# Edits to a minibinder for a Chloroflexota SMP-30/gluconolactonase/LRE family protein

The binder covers a patch of β-strands and adjoining loops on the target, an SMP-30/gluconolactonase/LRE family protein from Chloroflexota. This surface combines aromatic and aliphatic side chains with charged ones, and the 91-residue starting design meets it with two helices. All structures and binding outcomes here are computed predictions, with no measured affinities behind them.

Target sequence: MEVAPLHTRVEKQIQTAAGEIVLESHGGFPKDESNLYLLGADGKVIWKAEKPDPRTLYSRIKLNDDYTLSTYTINGHLCELDLKTGKIISSSSLS

Starting design: GEGEEEEEEEMEEAINDLLLLIFKIIKRLRALKKKFKNDPELYKFFEENKETLVSLAKKLLTNSDDYEGIDETTFKNLQKLDKKLKKIEKQ

Here is the predicted structure of the unmutated complex.
Amino acid sequence: MEVAPLHTRVEKQIQTAAGEIVLESHGGFPKDESNLYLLGADGKVIWKAEKPDPRTLYSRIKLNDDYTLSTYTINGHLCELDLKTGKIISSSSLS
Amino acid sequence: GEGEEEEEEEMEEAINDLLLLIFKIIKRLRALKKKFKNDPELYKFFEENKETLVSLAKKLLTNSDDYEGIDETTFKNLQKLDKKLKKIEKQ
């Protein structure tokens, strides 16, 4: 699926049964928004990922075999996200 | 090409796996620091390893191309460290 980015560039995209997971590059992305989101088949945003800290952005993602989404923020959070809602199931921090 | 894209994807997954292991070890190091707070040598050892791993994880998380000191043995060496820490935690 071709994705028109919201602000920066598409860093990674993962097709799933729930839709297309999109991670945009965090460089230059507005920190009051989320650079990780799910698109439906119609190209509309289904959810924007909850963030563990409003002043950070996501830098990496991994879709696990159990279809949870492991995500990492620039400021050192590891978050497990619910693929259906984009909400944080659990998180941990480097500090 | 196709081969370069697959190698980049394998590298990305390897980095993600390394990060998961690093976060796991850091969590264990925090628990060990609490458990052995009255043992200055062990406490210092755990703190120094934690600081090293935090620094490594931050380099990986800032999307830096600075992968200095990371090679194929890094993951295995961290697995060995975690096994040693598990043994100490059970003491």

Each candidate is made from the best design so far, called the parent sequence, and compared with it. Edits always refer to binder residues.

## 1. E12→R and A57→D

With E12→R and A57→D, predicted affinity falls sharply. In the parent sequence, E12 on helix 1 forms a salt bridge with target R60, and A57 on helix 2 rests against target L94. The candidate has no reliable bound model. Charge repulsion at the first site and a carboxylate beside leucine at the second are both plausible causes.

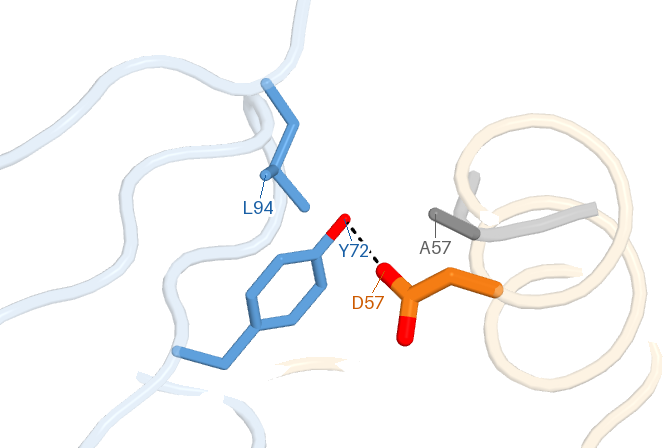
A57→D near target Y72 and L94, with the old side chain gray, the new one orange and target residues blue. Dashes in these pictures mark polar contacts in a single prediction; the text goes by what most predictions agree on, which may be fewer bonds.

## 2. N63→Q

N63→Q is predicted to be neutral and is not retained. Neither amide makes a lasting target contact from this loop position.

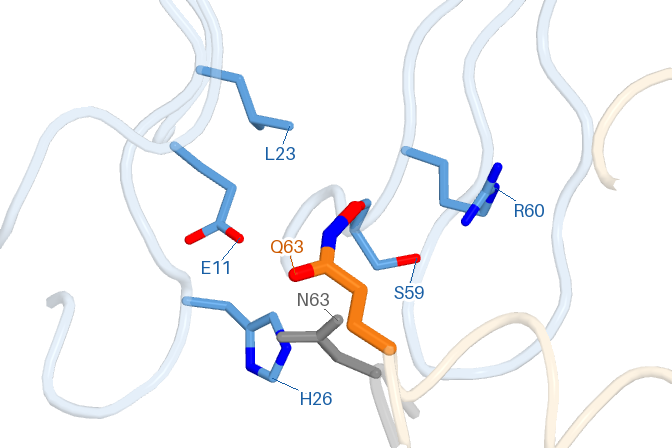
N63→Q with target residues including H26, S59 and R60.

## 3. L19→V and L61→F

The candidate carrying L19→V and L61→F ranks worse. Both original leucines, one on each helix, lie against target Y72. Valine shortens one contact while phenylalanine may crowd the other, but the binder's placement becomes too uncertain to tell.

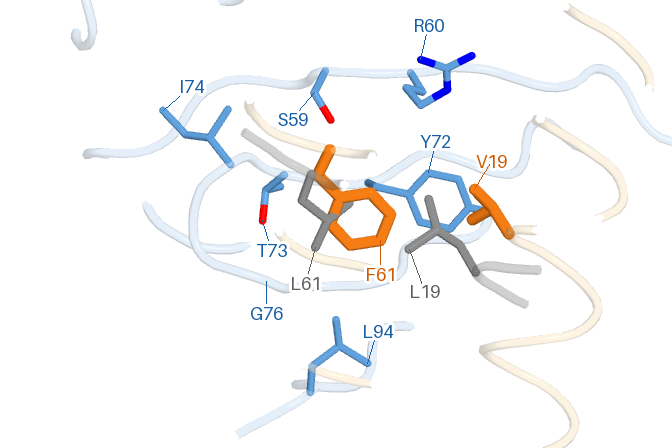
L19→V and L61→F with target residues including R60, Y72 and L94.

## 4. L19→A and V54→M

Predicted affinity is much lower with L19→A and V54→M, and no dependable complex emerges. Alanine removes most of the side chain that meets target Y72, whereas V54 on helix 2 only grazes target L94. Lost packing is a likely contributor, although the edits are not separated.

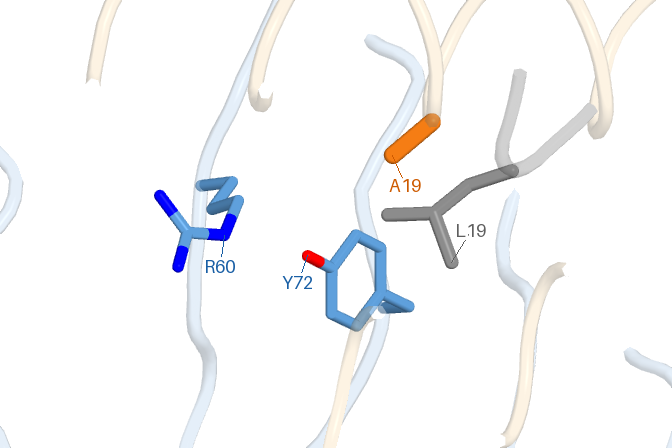
L19→A beside target R60 and Y72.

## 5. L20→I and A57→E

Together, L20→I and A57→E are predicted to be strongly deleterious. L20 on helix 1 normally sits against target Y72 and L78, and isoleucine's branching may alter that fit. Glutamate again puts charge beside target L94. The new contacts cannot be modelled with confidence.

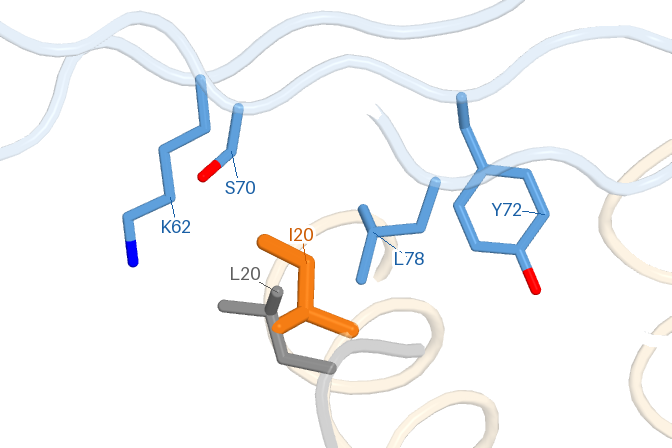
L20→I near target K62, S70, Y72 and L78.

## 6. E13→D and F23→S

E13→D with F23→S ranks far worse, leaving the binding geometry unresolved. On helix 1, E13 forms salt bridges with target K12 and K62, while F23 spans target Y72, G76, H77, L78 and L94. Aspartate has less reach, and serine probably cannot replace the ring's broad nonpolar surface.

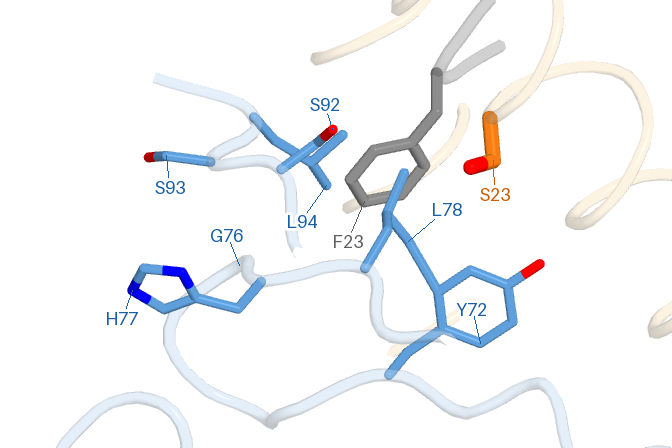
F23→S with target residues including Y72, G76, H77, L78 and L94.

## 7. A57→K

Predicted affinity decreases with A57→K alone. The alanine methyl against target L94 gives way to a long, charged chain, and no trustworthy placement is found. Aspartate, glutamate and lysine have now all appeared here in poorer candidates, suggesting a need for something small and uncharged.

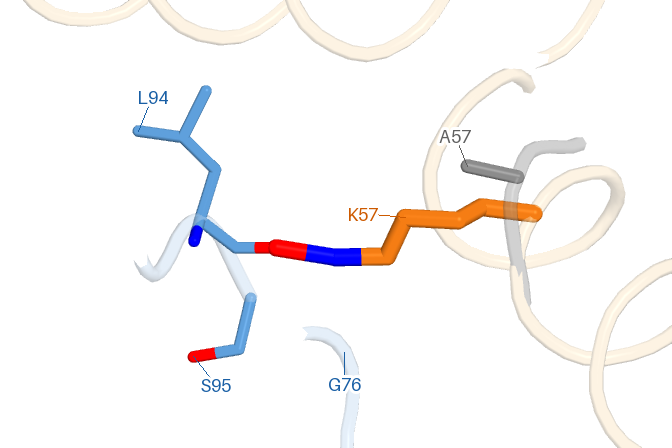
A57→K near target G76, L94 and S95.

## 8. L60→D and L61→I

With L60→D and L61→I, predicted affinity is far lower. These helix 2 neighbours originally brush target R60 and contact target Y72, respectively. Aspartate could in principle pair with the arginine, but no convincing complex supports this.

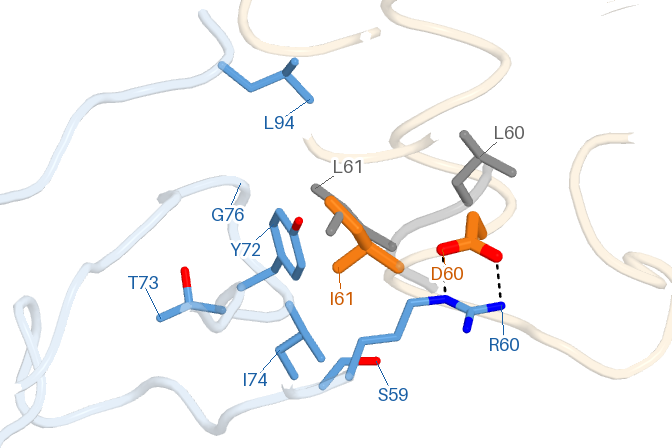
L60→D and L61→I with target residues including S59, R60 and Y72.

## 9. L61→I

L61→I alone ranks far better and becomes the parent sequence. Isoleucine keeps the packing on target Y72, and the backbones of binder I61 and L60 gain hydrogen bonds to target S59 and R60, respectively. Meanwhile, binder E12 loses its hydrogen bond to target R60, and binder N16 loses those to target R60 and I61.

The β-branched side chain may seat the end of helix 2 more favorably. The result also implicates L60→D in the preceding decline.

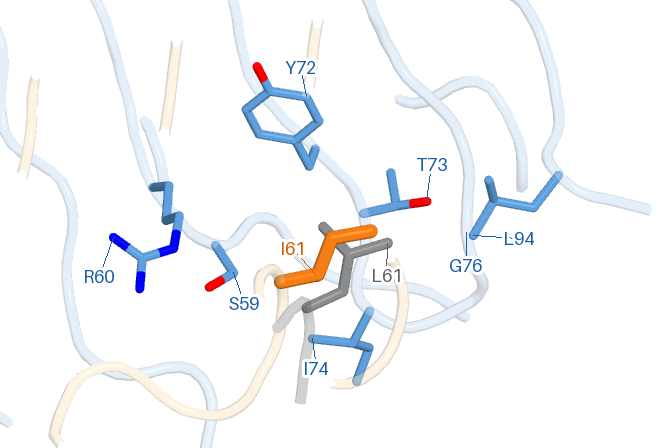
L61→I with target residues including S59, R60 and Y72.

## 10. N16→L

Predicted affinity falls with N16→L. On helix 1, N16 contacts target K62 and hydrogen-bonds through its backbone to target Y72. Leucine lies against target R60 and K62 but loses that bond. A polar amide may suit these charged surroundings better.

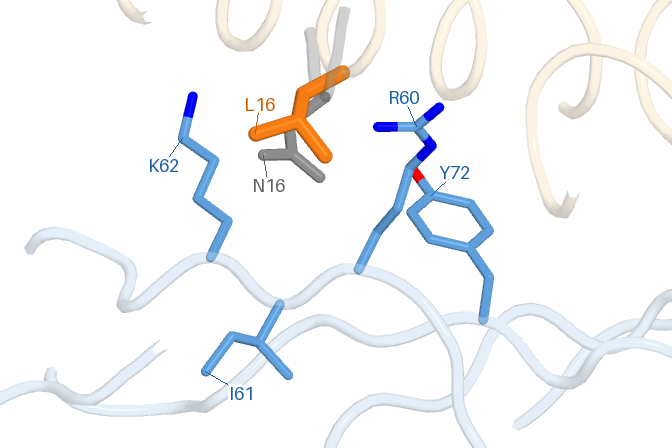
N16→L near target R60, I61, K62 and Y72.

## 11. L19→Y

L19→Y is predicted to be highly deleterious. Leucine's contact with target Y72 is not replaced by any credible arrangement, perhaps because tyrosine is too bulky. Given the earlier valine and alanine candidates, this site appears to favor leucine's size and shape.

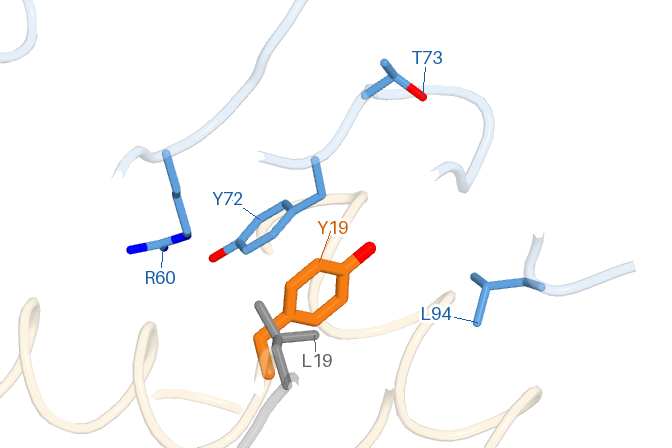
L19→Y near target R60, Y72, T73 and L94.

## 12. G1→S and K58→M

Predicted affinity rises with G1→S and K58→M, and both are carried forward. On helix 2, K58 makes only glancing contact with target L94, whereas methionine packs against it. The terminal residue has no persistent target contact in either form, so the added nonpolar packing is the likelier explanation, though it is not isolated.

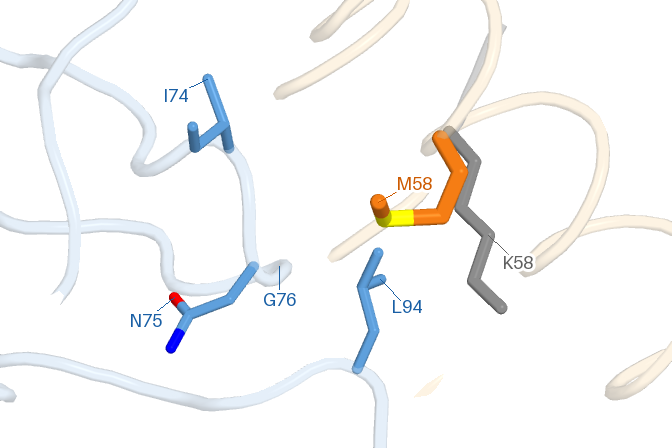
K58→M near target I74, N75, G76 and L94.

## 13. L20→A and V54→Y

The combination of L20→A and V54→Y ranks much worse. Alanine gives up leucine's contact with target L78 and only skims target Y72. Tyrosine, like valine in this parent sequence, rests on target L94. Binder I26 gains contact with that leucine, while binder N16 loses its packing on target K62. A gap at position 20 is a plausible cause, although tyrosine's bulk may contribute.

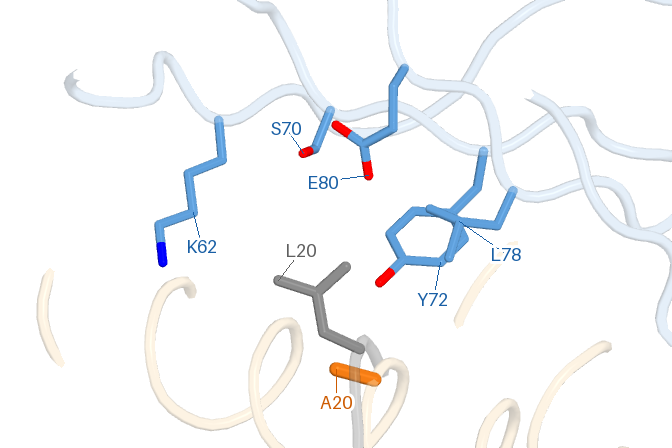
L20→A near target K62, S70, Y72, L78 and E80.

## 14. K44→A

K44→A leaves predicted affinity essentially unchanged and is set aside. This helix 2 position does not engage the target with either side chain.

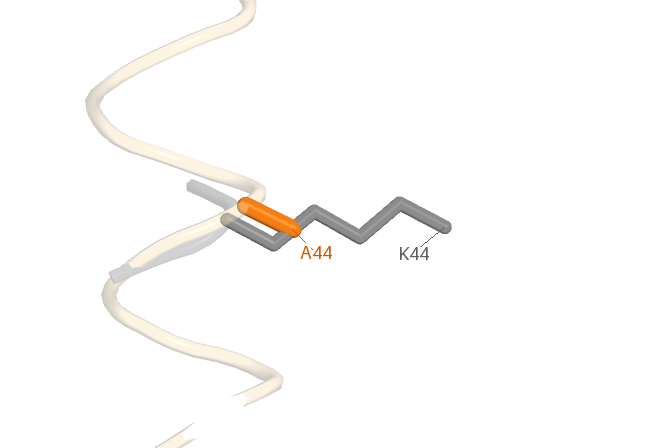
K44→A, with no target residue close enough to be drawn.

## 15. E13→L and N16→M

Predicted affinity is lower with E13→L and N16→M. Leucine exchanges a salt bridge to target K62 for simple packing. Methionine keeps the backbone hydrogen bond to target Y72 and spreads across target R60, I61, K62, S70 and Y72. The broader contact apparently does not compensate for removing polar groups beside the target's positive charges.

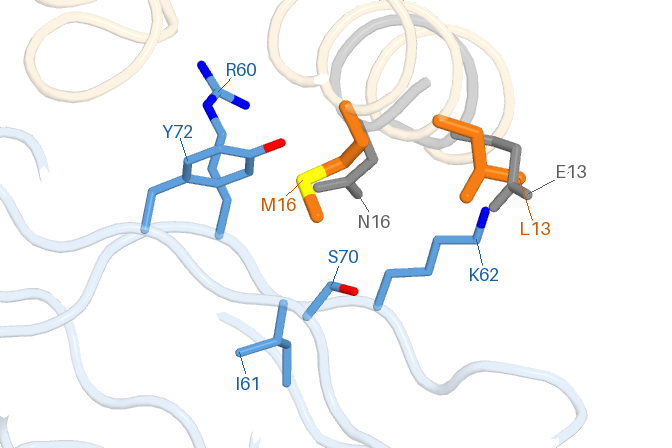
E13→L and N16→M near target R60, I61, K62, S70 and Y72.

## 16. R30→K and V54→A

R30→K with V54→A is predicted to be beneficial, and the pair enters the parent sequence. On helix 1, lysine keeps arginine's hydrogen bonds to the backbone of target S93 and S95 but drops the one to target L94. Alanine largely withdraws from that leucine, while binder I26 gains packing on it and binder F23 on target G76. The smaller side chains may let helix 1 settle more snugly, but neither edit can be credited alone.

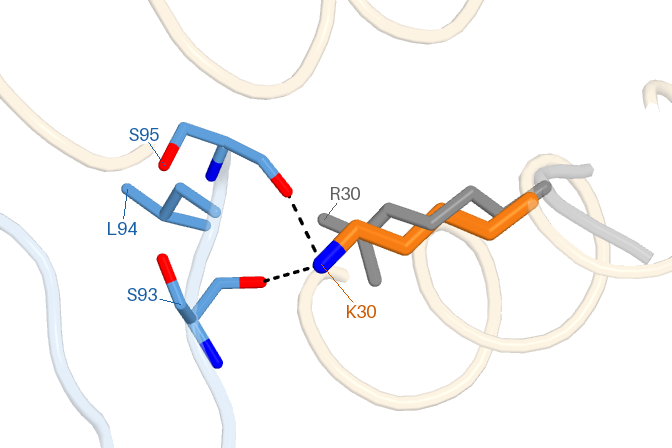
R30→K beside target S93, L94 and S95.

## 17. D65→K

With D65→K, the candidate ranks about the same and is not adopted. The charge reversal occurs at a loop position with no stable target contact before or after.

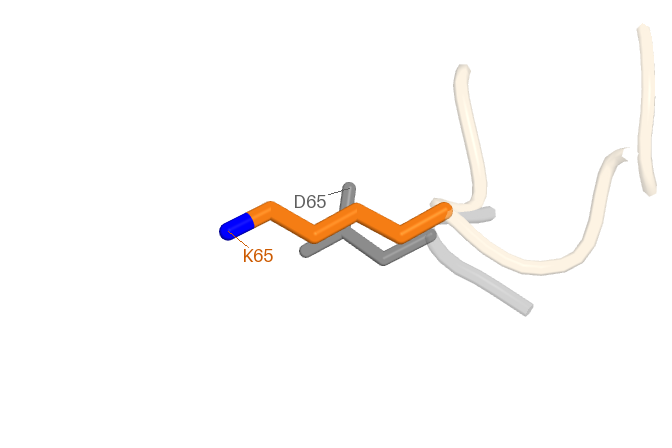
D65→K, with no target residue near enough to be shown.

## 18. L20→K and N49→Q

L20→K and N49→Q are together predicted to be neutral, so the parent sequence stays. Lysine trades leucine's packing on target K62, Y72 and L78 for hydrogen bonds to target N64 and S70 and a salt bridge with target E80. Binder E12 switches its salt bridge from target K12 to R60, and binder F23 gains contact with target S92 and S93. Position 49, on helix 2, has no regular target partner. The polar gains appear to balance the lost packing.

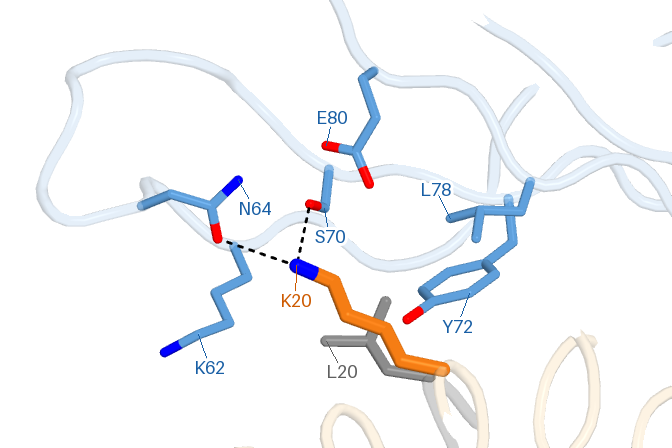
L20→K near target K62, N64, S70, Y72, L78 and E80.

## The final design and what the target favors

The best design overall is candidate 16, which carries G1→S, R30→K, V54→A, K58→M and L61→I. Its predicted affinity is far higher than that of the starting design, and its interface is modelled with confidence.

Final design: SEGEEEEEEEMEEAINDLLLLIFKIIKRLKALKKKFKNDPELYKFFEENKETLASLAMKLITNSDDYEGIDETTFKNLQKLDKKLKKIEKQ

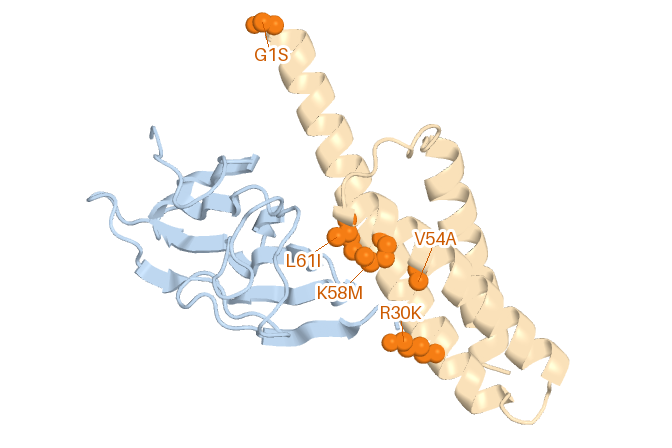
The whole final complex, with the target pale blue, the binder pale orange and side chains that differ from the start as orange spheres.

The predictions favor a closely fitted nonpolar surface over target Y72, L78 and L94. Binder L19, L20, F23 and I61 surround the tyrosine, with isoleucine at 61 giving the clearest single improvement. Position 20 appears to need a long side chain, either leucine for packing or lysine reaching polar partners. Binder F23, I26, a small A57 and an uncharged M58 cover target L94.

At the margins, the models favor polar groups: acidic binder E12 and E13 and the N16 amide near target K12, R60 and K62, and binder K30 as a donor to the backbone of target S93 and S95. Binder positions 44, 63 and 65 are indifferent to the substitutions tried.

The predictions argue against charge at binder position 57, aspartate at 60, tyrosine at 19 and nonpolar residues at 16. Paired edits also caution against truncating L19, L20 or F23.